# Reading a nanobody's interface with PatD, one side chain at a time

The starting design is a nanobody that lays all three of its CDR loops against a helical surface of PatD, the heterocyst frequency control protein of Tumidithrix elongata.

Target sequence: MTYTQPEERSMGNNQYIFLKEKLEKLKEELGQVSDRDTNSVKHLGQLHSEIQSFFQSQILDIPISSASSELEEKILSYYVELNKQLKLLGVDFTMLQVARNPTTWQQRQQQAIARLSTLISYCEALLEVRF

Starting nanobody: QVQLVESGGGLVQPGGSLRLSCAASGFISGISLRGWYRQAPGKQRELVARFHEALPPYYADSVKGRFTISGDNAKNTVYLQMNSLKPEDTAVYYCNALGTNPPDPFDPDHYWGQGTQVTVSS

Modelled complex:
Amino acid sequence: MTYTQPEERSMGNNQYIFLKEKLEKLKEELGQVSDRDTNSVKHLGQLHSEIQSFFQSQILDIPISSASSELEEKILSYYVELNKQLKLLGVDFTMLQVARNPTTWQQRQQQAIARLSTLISYCEALLEVRF
Amino acid sequence: QVQLVESGGGLVQPGGSLRLSCAASGFISGISLRGWYRQAPGKQRELVARFHEALPPYYADSVKGRFTISGDNAKNTVYLQMNSLKPEDTAVYYCNALGTNPPDPFDPDHYWGQGTQVTVSS
């Protein structure tokens, strides 16, 4: 059976929406943190860890039931890239926690913000890929 | 371009085992998924197994419980361990990789090896 049931489509979209909303909040909060606010950086790192755990358990570990093998291949390619970028985001937060040079800290912050924008765009693409 | 080299095929008796290997070289940074397909004479090529370290592996129903796909990132190699082989498993086995293509990095394309013959004789 290659067709998608309404409730299966709704559940898949809900998980992508939830991921996207969490990433948007993380991006917004990261943009408001200064290099002198180490406790906030640690908190953001904890939020990232929760997002990564959600992605693993609620998206990556769930078998895909799609209408075609071509659609499935495209969705899986997004999953692979999301996984890569979420791991790299973890590295970004680690580097922010240890950076003491303000210029380096700002460079790491801007890199993490850009990575979050990329992650958000992948969620948007997943929400559209069925059509 | 990426190059895929299969090895490990051969002739075995029913119930026997083989381990196929597929080494990737060349431009491998765009490869996302690896897999094995097979094609028996007069039949269409079918997906047997698909692998990525971050995803649950996929197996065709006809091979579940008998075949195991795995990877070794240090060698850029994937393996297909084939146990309890049956005459129905006789086919040319093709290594496969899915990679991204410009200008859409999420419009994956298939890359194929040359194939390796597996023959299970009764």
């Amino acid at each position: 059976m290659t067709y998608t049931q309404p409730e299966e489509r709704s559940m898949g979209n809900n998980q992508y929406i939830f991921l996207k909303e969490k990433l948007e909040k993380l991006k917004e909060e990261l943009g408001q943190v200064s290099d002198r606010d180490t406790n906030s950086v640690k908190h953001l790192g904890q939020l990232h860890s929760e997002i990564q755990s959600f992605f693993q358990s609620q998206i990556l570990d769930i078998p895909i039931s799609s209408a075609s093998s071509e659609l499935e291949e495209k969705i899986l390619s997004y999953y692979v890239e999301l996984n890569k970028q979420l791991k790299l985001l973890g590295v970004d937060f680690t580097m922010l926690q240890v950076a003491r040079n303000p210029t380096t800290w700002q460079q790491r912050q801007q890199q993490a913000i850009a990575r979050l924008s990329t992650l958000i765009s992948y969620c948007e693409a997943l929400l559209e890929v069925r059509f | 371009q990426v190059q895929l080299v299969e090895s490990g095929g051969g002739l075995v008796q029913p119930g026997g085992s083989l381990r196929l290997s597929c080494a990737a070289s060349g431009f491998i940074s765009g490869i996302s998924l690896r897999g094995w397909y097979r094609q028996a004479p007069g039949k269409q090529r079918e997906l047997v197994a698909r692998f990525h370290e971050a995803l649950p592996p996929y197996y065709a129903d006809s091979v579940k419980g008998r075949f195991t796909i795995s990877g070794d990132n240090a060698k850029n190699t994937v393996y297909l361990q084939m146990n309890s082989l049956k005459p129905e498993d006789t086919a040319v086995y093709y290594c496969n990789a899915l990679g991204t293509n410009p200008p859409d990095p999420f419009d994956p394309d298939h890359y194929w090896g040359q194939g390796t013959q597996v023959t299970v004789s009764s």

Residues are numbered sequentially along each chain, with no antibody scheme. The structures and effects on binding described here are a computer model's informed guesses, and none has been measured.

In CDR1, S32 and L33 rest on PatD's V80, with L33 also reaching its L76. In CDR2, R50 forms a salt bridge with target E72 and lies against L76, while binder H52 meets target V80, binder L55 meets target L76 and Y79, and binder P56 meets target D61. From CDR3, L98 leans on PatD's E73, H110 hydrogen-bonds to that same glutamate, and F106 sits among target S77, Y78, E81 and Y122.

Each mutant is built on the best design so far, the incumbent, and compared with it.

## Where CDR2 and CDR3 meet the helices

P56G/L98G comes out far behind in the prediction. The binder gives up the side chains that touch target D61 and E73, and the model can no longer place it reliably. Glycines remove surface and loosen the backbone, though either substitution could be responsible.

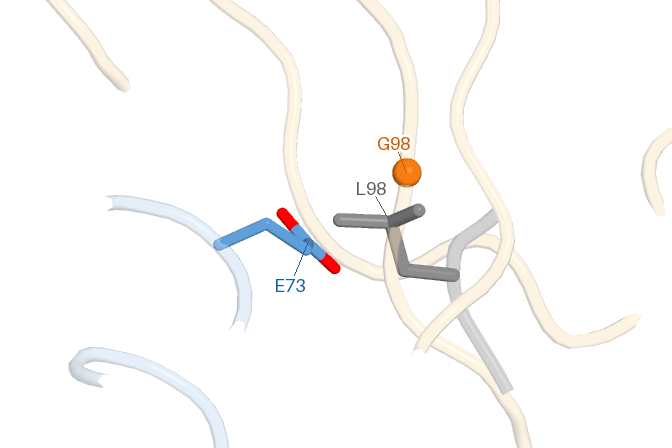
L98G beside target E73, with the old side chain in gray, the new in orange and target residues in blue. Here and below, any dashes link polar atoms that lie close in one sampled model; the discussion ignores those that don't recur across predictions.

A54I is expected to reduce affinity sharply. The CDR2 alanine only grazes PatD's Q56, L60 and N83, and with isoleucine no convincing complex forms. A light contact need not mean spare room, and a branched side chain probably crowds this spot.

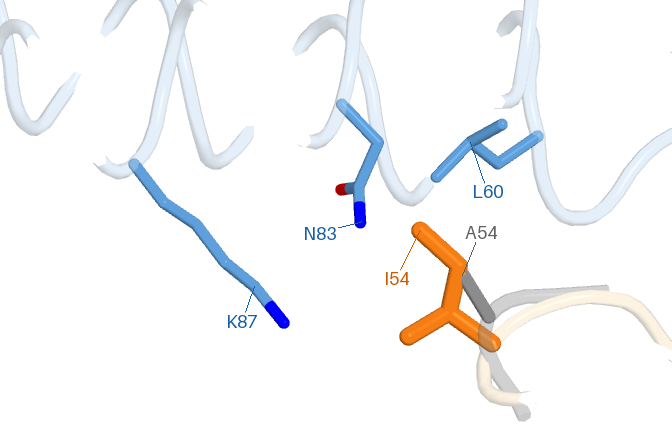
A54I laid onto the earlier design's pose, with target L60, N83 and K87.

With F106Y, predicted affinity is much lower. The phenylalanine's seat against target S77, Y78, E81 and Y122 gives way to an uncertain placement of the whole binder. Tyrosine adds only a hydroxyl, which suggests that the ring's tip has little room for extra length or polarity.

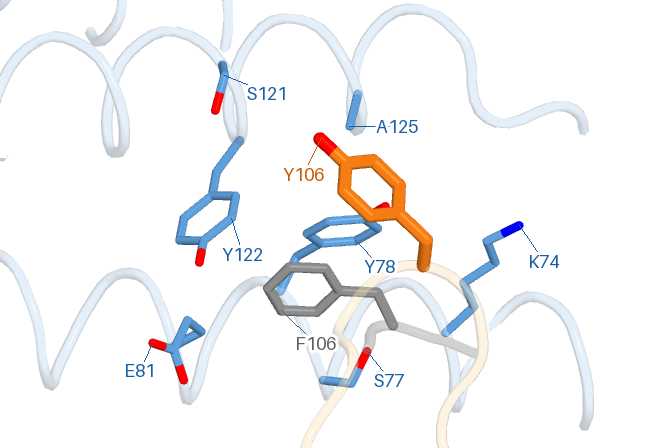
F106Y among target residues including S77, Y78, E81 and Y122.

## CDR1 and the surface around target V80

I31D/T100I comes out ahead in the prediction and becomes the incumbent. In CDR3, T100 has no lasting partner, whereas isoleucine settles onto target S77 and V80. In CDR1, position 31 goes from no stable contact to brushing target V80 and K84, while binder S32 loses its hold on V80. Covering a valine with a nonpolar side chain is a plausible source of the gain, but this pair alone cannot assign the credit.

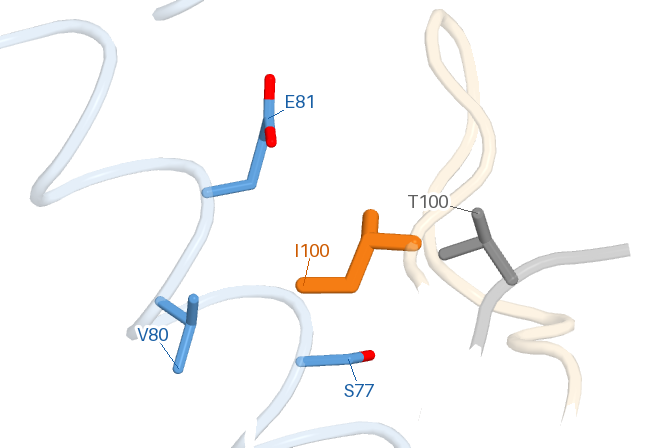
T100I with target S77, V80 and E81.

D31E/P56A leaves predicted affinity about the same and is not kept. The longer glutamate trades light contact with target V80 and K84 for a salt bridge to K87. The binder's P56, which only skims target L60 in this incumbent, loses that touch as alanine, and binder L55 slips off target L76. The gains and losses may cancel.

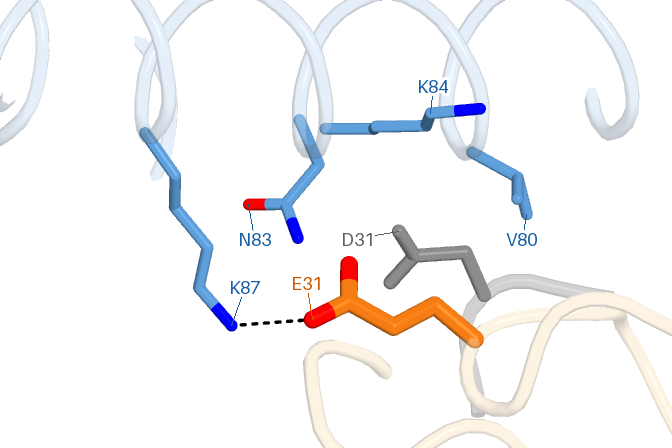
D31E with target V80, N83, K84 and K87.

L33I/H110R is expected to enhance affinity, and both substitutions are carried forward. The incumbent's L33 touches only L76 on the target, while isoleucine spans L76 and V80. At the base of CDR3, arginine turns the hydrogen bond with target E73 into a salt bridge, and the framework's Y37 gains a hydrogen bond to the same acid. Both changes suit their surroundings, and their shares cannot be separated.

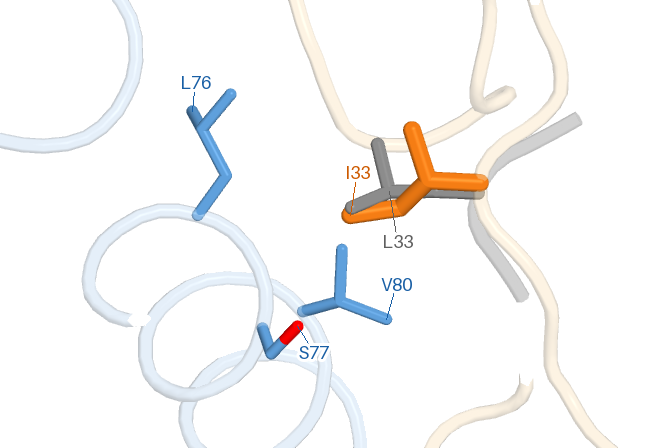
L33I with target L76, S77 and V80.

Predicted affinity is lower for I100A. Alanine cannot reach target S77 and V80 as isoleucine does, and binder L55 also loses contact with V80. Binder D31 now lies against that valine and pairs with target K84, but it also nears the like-charged E81. This single substitution supports the idea that nonpolar bulk at position 100 matters.

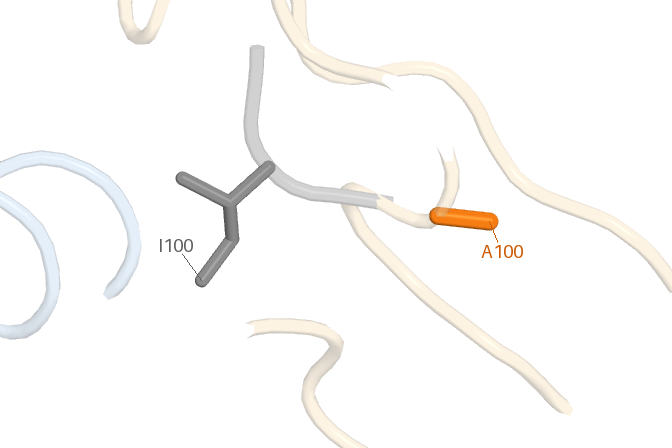
I100A with the old binder laid onto the new pose and no target residue near enough to draw.

## The CDR3 loop and the acidic patch

F106G comes out ahead in the prediction, making it the new incumbent. The ring, by now resting on target S77 and Y78, is replaced by a glycine that only just reaches K74 and Y78. The contacts do not explain the gain. Given the tyrosine result, perhaps a ring fits awkwardly here and glycine lets the loop relax.

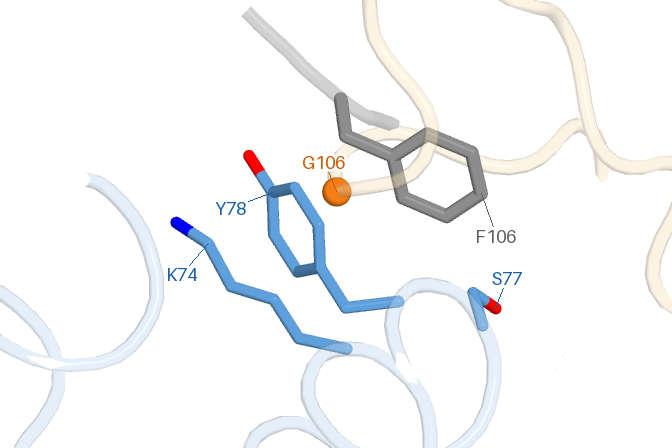
F106G with target K74, S77 and Y78.

R50Q is expected to reduce affinity. Arginine pairs its charged tip with target E72 and lies along L76, while the shorter, neutral glutamine makes only glancing contact with target A67 and L76. Both charge and reach probably count at this position.

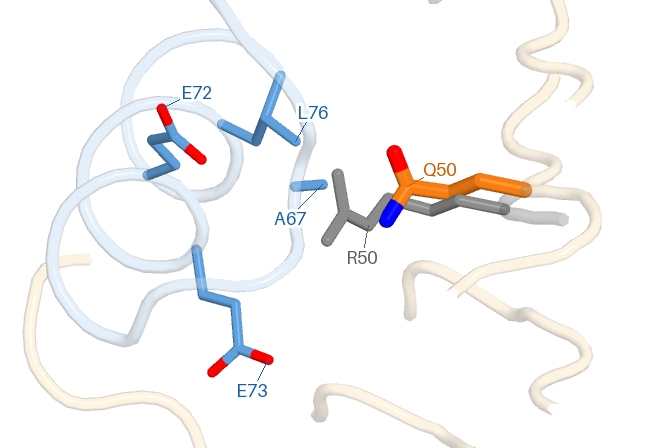
R50Q with target A67, E72, E73 and L76.

G30S/D107N draws level in the prediction, so the incumbent stays. Neither binder position engages PatD consistently, before or after. Nearby, binder D31 gains a salt bridge with target K84 while approaching target E81, an attraction and a repulsion that may offset each other.

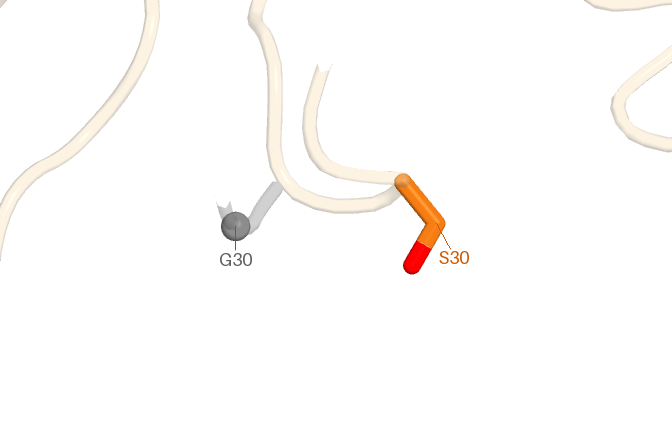
G30S with the old binder laid onto the new pose and no target residue within drawing range.

D107N alone makes no appreciable difference to predicted affinity and is also left out. Neither aspartate nor asparagine holds on to the target, so this CDR3 charge appears to matter little.

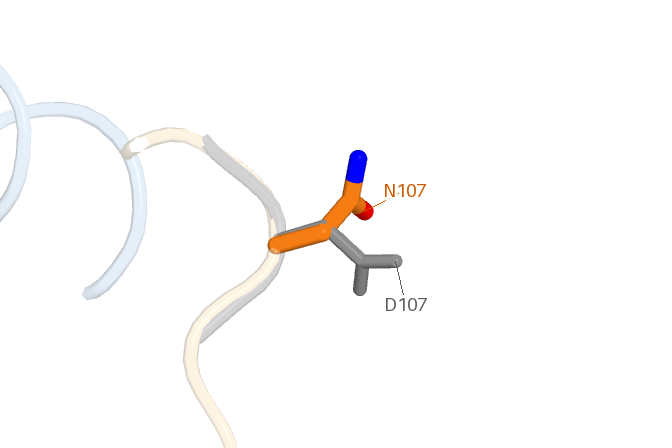
D107N, with no target residue close enough to show.

P56G/L98S falls behind in the prediction. Glycine abandons the proline's contact with target D61, and serine swaps the leucine's packing against target E73 for a hydrogen bond. Binder P105 picks up contact with target S77. A new hydrogen bond may be poor payment for lost nonpolar surface, although a looser CDR2 could equally be the cause.

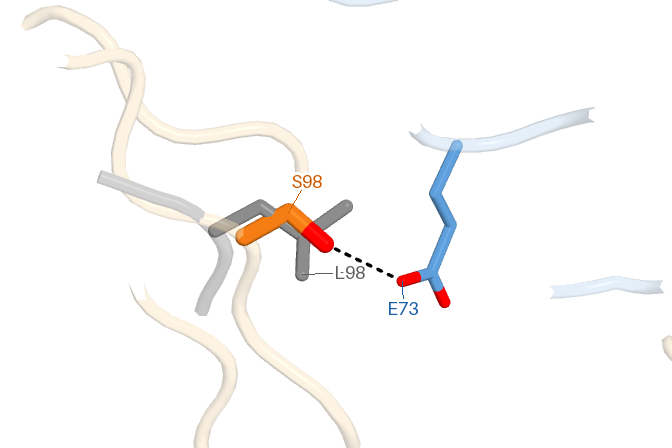
L98S beside target E73.

For I33P/L98K, predicted affinity is far lower. The nanobody adopts a different pose, in which proline touches target L76 but no longer V80. Lysine keeps the contact with target E73 and adds a salt bridge, which is not enough to rescue the pair. Proline may distort CDR1, or lysine may compete with binder R110 for the same glutamate.

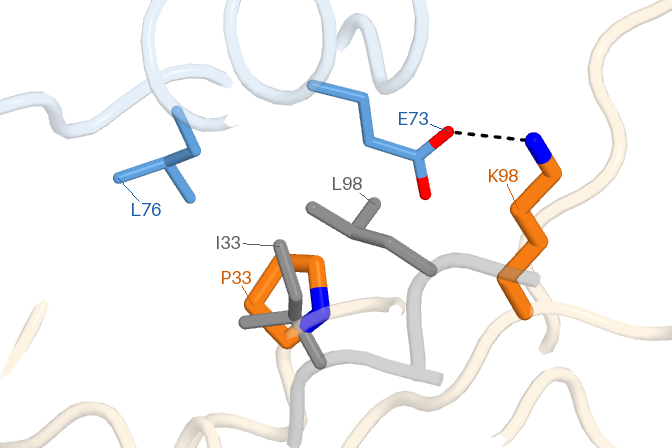
I33P/L98K with target E73 and L76, the old binder laid onto the new pose.

## Along CDR1 and CDR3

S32A/G99V is expected to leave affinity roughly unchanged and is not adopted. Neither position has a persistent target contact in either version. Both adjoin interface residues in the binder's sequence, but added hydrophobicity seems to do little unless it reaches PatD.

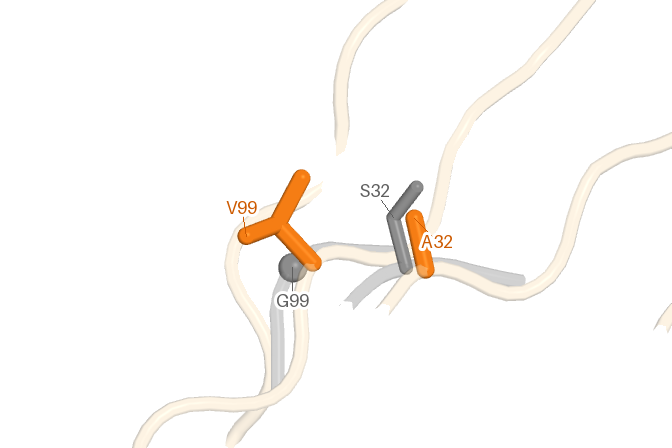
S32A/G99V, with no target residue near enough to draw.

P103R ties with the incumbent in the prediction and does not replace it. The proline's faint contact with target Y122 disappears, and arginine finds no regular partner. The backbone of binder P102 gains a hydrogen bond to that tyrosine, possibly making up the difference.

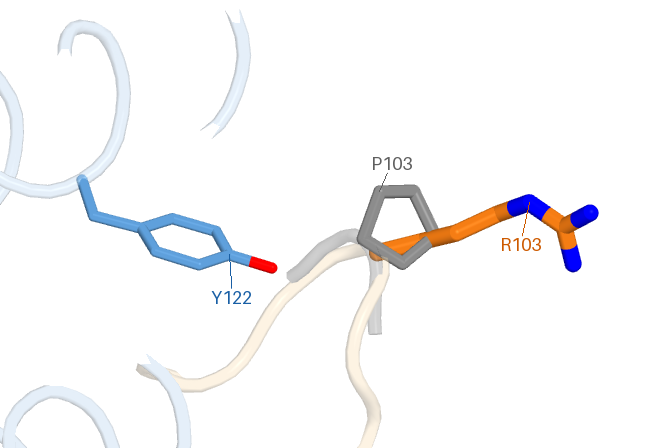
P103R near target Y122.

D31N/I33D comes out far behind in the prediction. In the incumbent, D31 merely brushes target V80, while I33 covers target L76 and V80. The mutant has no dependable placement at all. Pressing a carboxylate against those nonpolar side chains is the likelier problem, since it must shed water without gaining a partner, but neither substitution is tested alone.

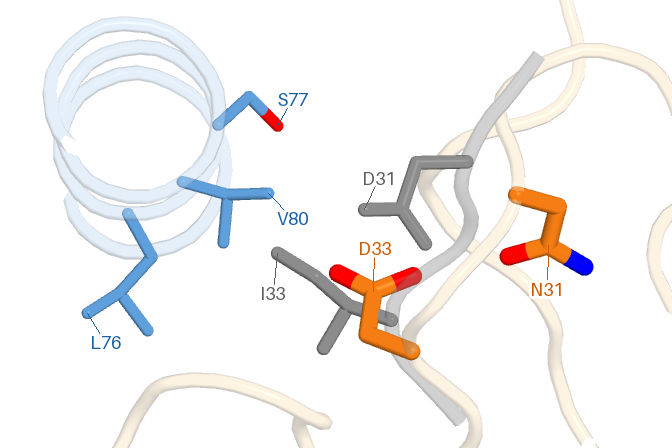
D31N/I33D laid onto the earlier design's pose, with target L76, S77 and V80.

P102R/G106D lowers predicted affinity. Arginine keeps the proline's contact with target E81 and adds a salt bridge, though it sits near the positive K84 of PatD. Aspartate presses on target K74 and Y78, which glycine hardly reaches, and pairs with the lysine. Elsewhere, binder P105 gains target S77, but binder Y37 loses its hydrogen bond to target E73, and binder D31 nears the negative E81. These costs, or a change in loop shape, may outweigh the new salt bridges.

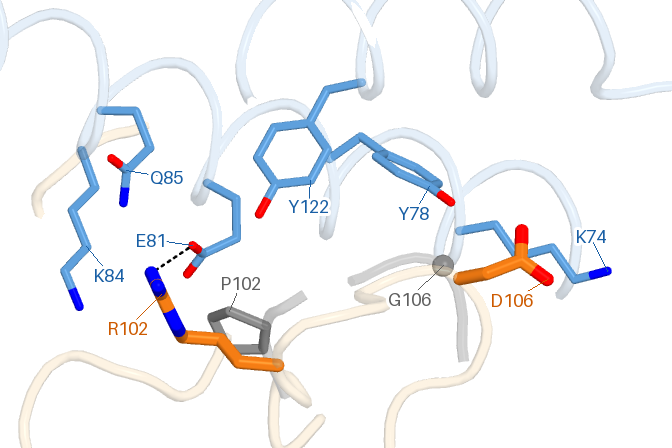
P102R/G106D among target residues including K74, Y78, E81 and K84.

D31S/L98I is expected to reduce affinity. Serine grazes target V80 as aspartate does, isoleucine rests on target E73 as leucine does, and binder P105 gains contact with target S77. Nothing in these contacts accounts for the loss.

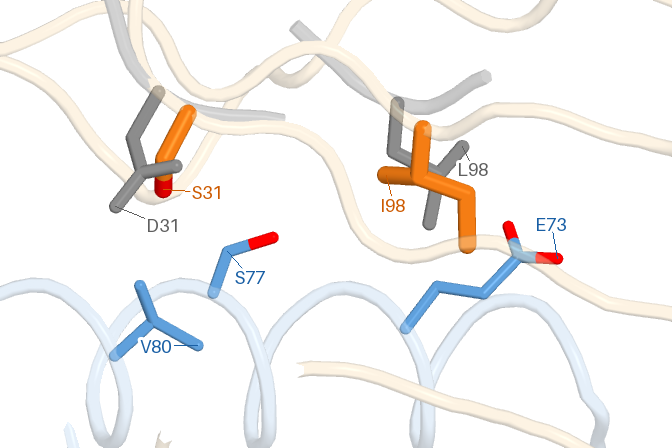
D31S/L98I with target E73, S77 and V80.

## The whole interface

The best design is the incumbent established by F106G. It carries I31D/L33I/T100I/F106G/H110R, its interface is modelled with confidence, and it comes out far ahead of the starting nanobody in the prediction.

Final nanobody: QVQLVESGGGLVQPGGSLRLSCAASGFISGDSIRGWYRQAPGKQRELVARFHEALPPYYADSVKGRFTISGDNAKNTVYLQMNSLKPEDTAVYYCNALGINPPDPGDPDRYWGQGTQVTVSS

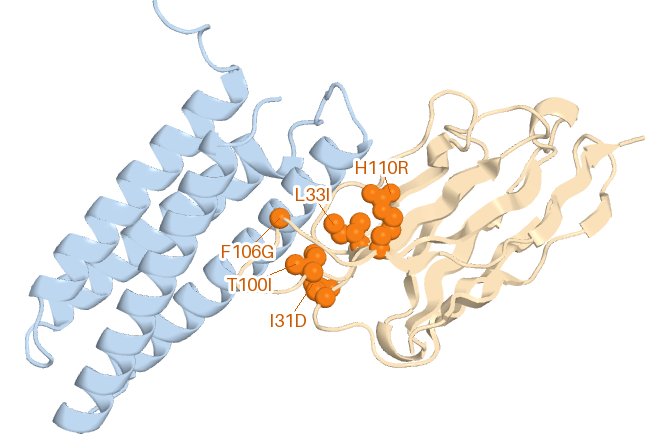
The final complex, with PatD in pale blue, the nanobody in pale orange and side chains that differ from the start as orange spheres.

The predictions favor nonpolar cover over PatD's L76 and V80, supplied by isoleucines at binder positions 33 and 100 with help from H52 and L55. Beside that patch, they favor long positive side chains for the target's acids: binder R50 for E72, and binder R110, joined by Y37, for E73. The cases for R50 and I100 are the clearest, since each is tested alone.

Around this core, the model prefers a small alanine at binder position 54, against target N83, and glycine at 106. The CDR3 prolines P102 and P105 lie against target E81, with P105 also covering target Y78 and Y122. Leucine is the safest choice at binder position 98, where every replacement falls behind, although always alongside another substitution.

The predictions argue against isoleucine's bulk at binder position 54, tyrosine at 106 and shorter side chains at 50 or 100, and probably against aspartate or proline at 33. Extra salt bridges to target K74, E81, K84 or K87 bring no predicted net gain in the mutants that form them. What this surface favors in the model is a well-covered hydrophobic patch with positive partners for the glutamates beside it.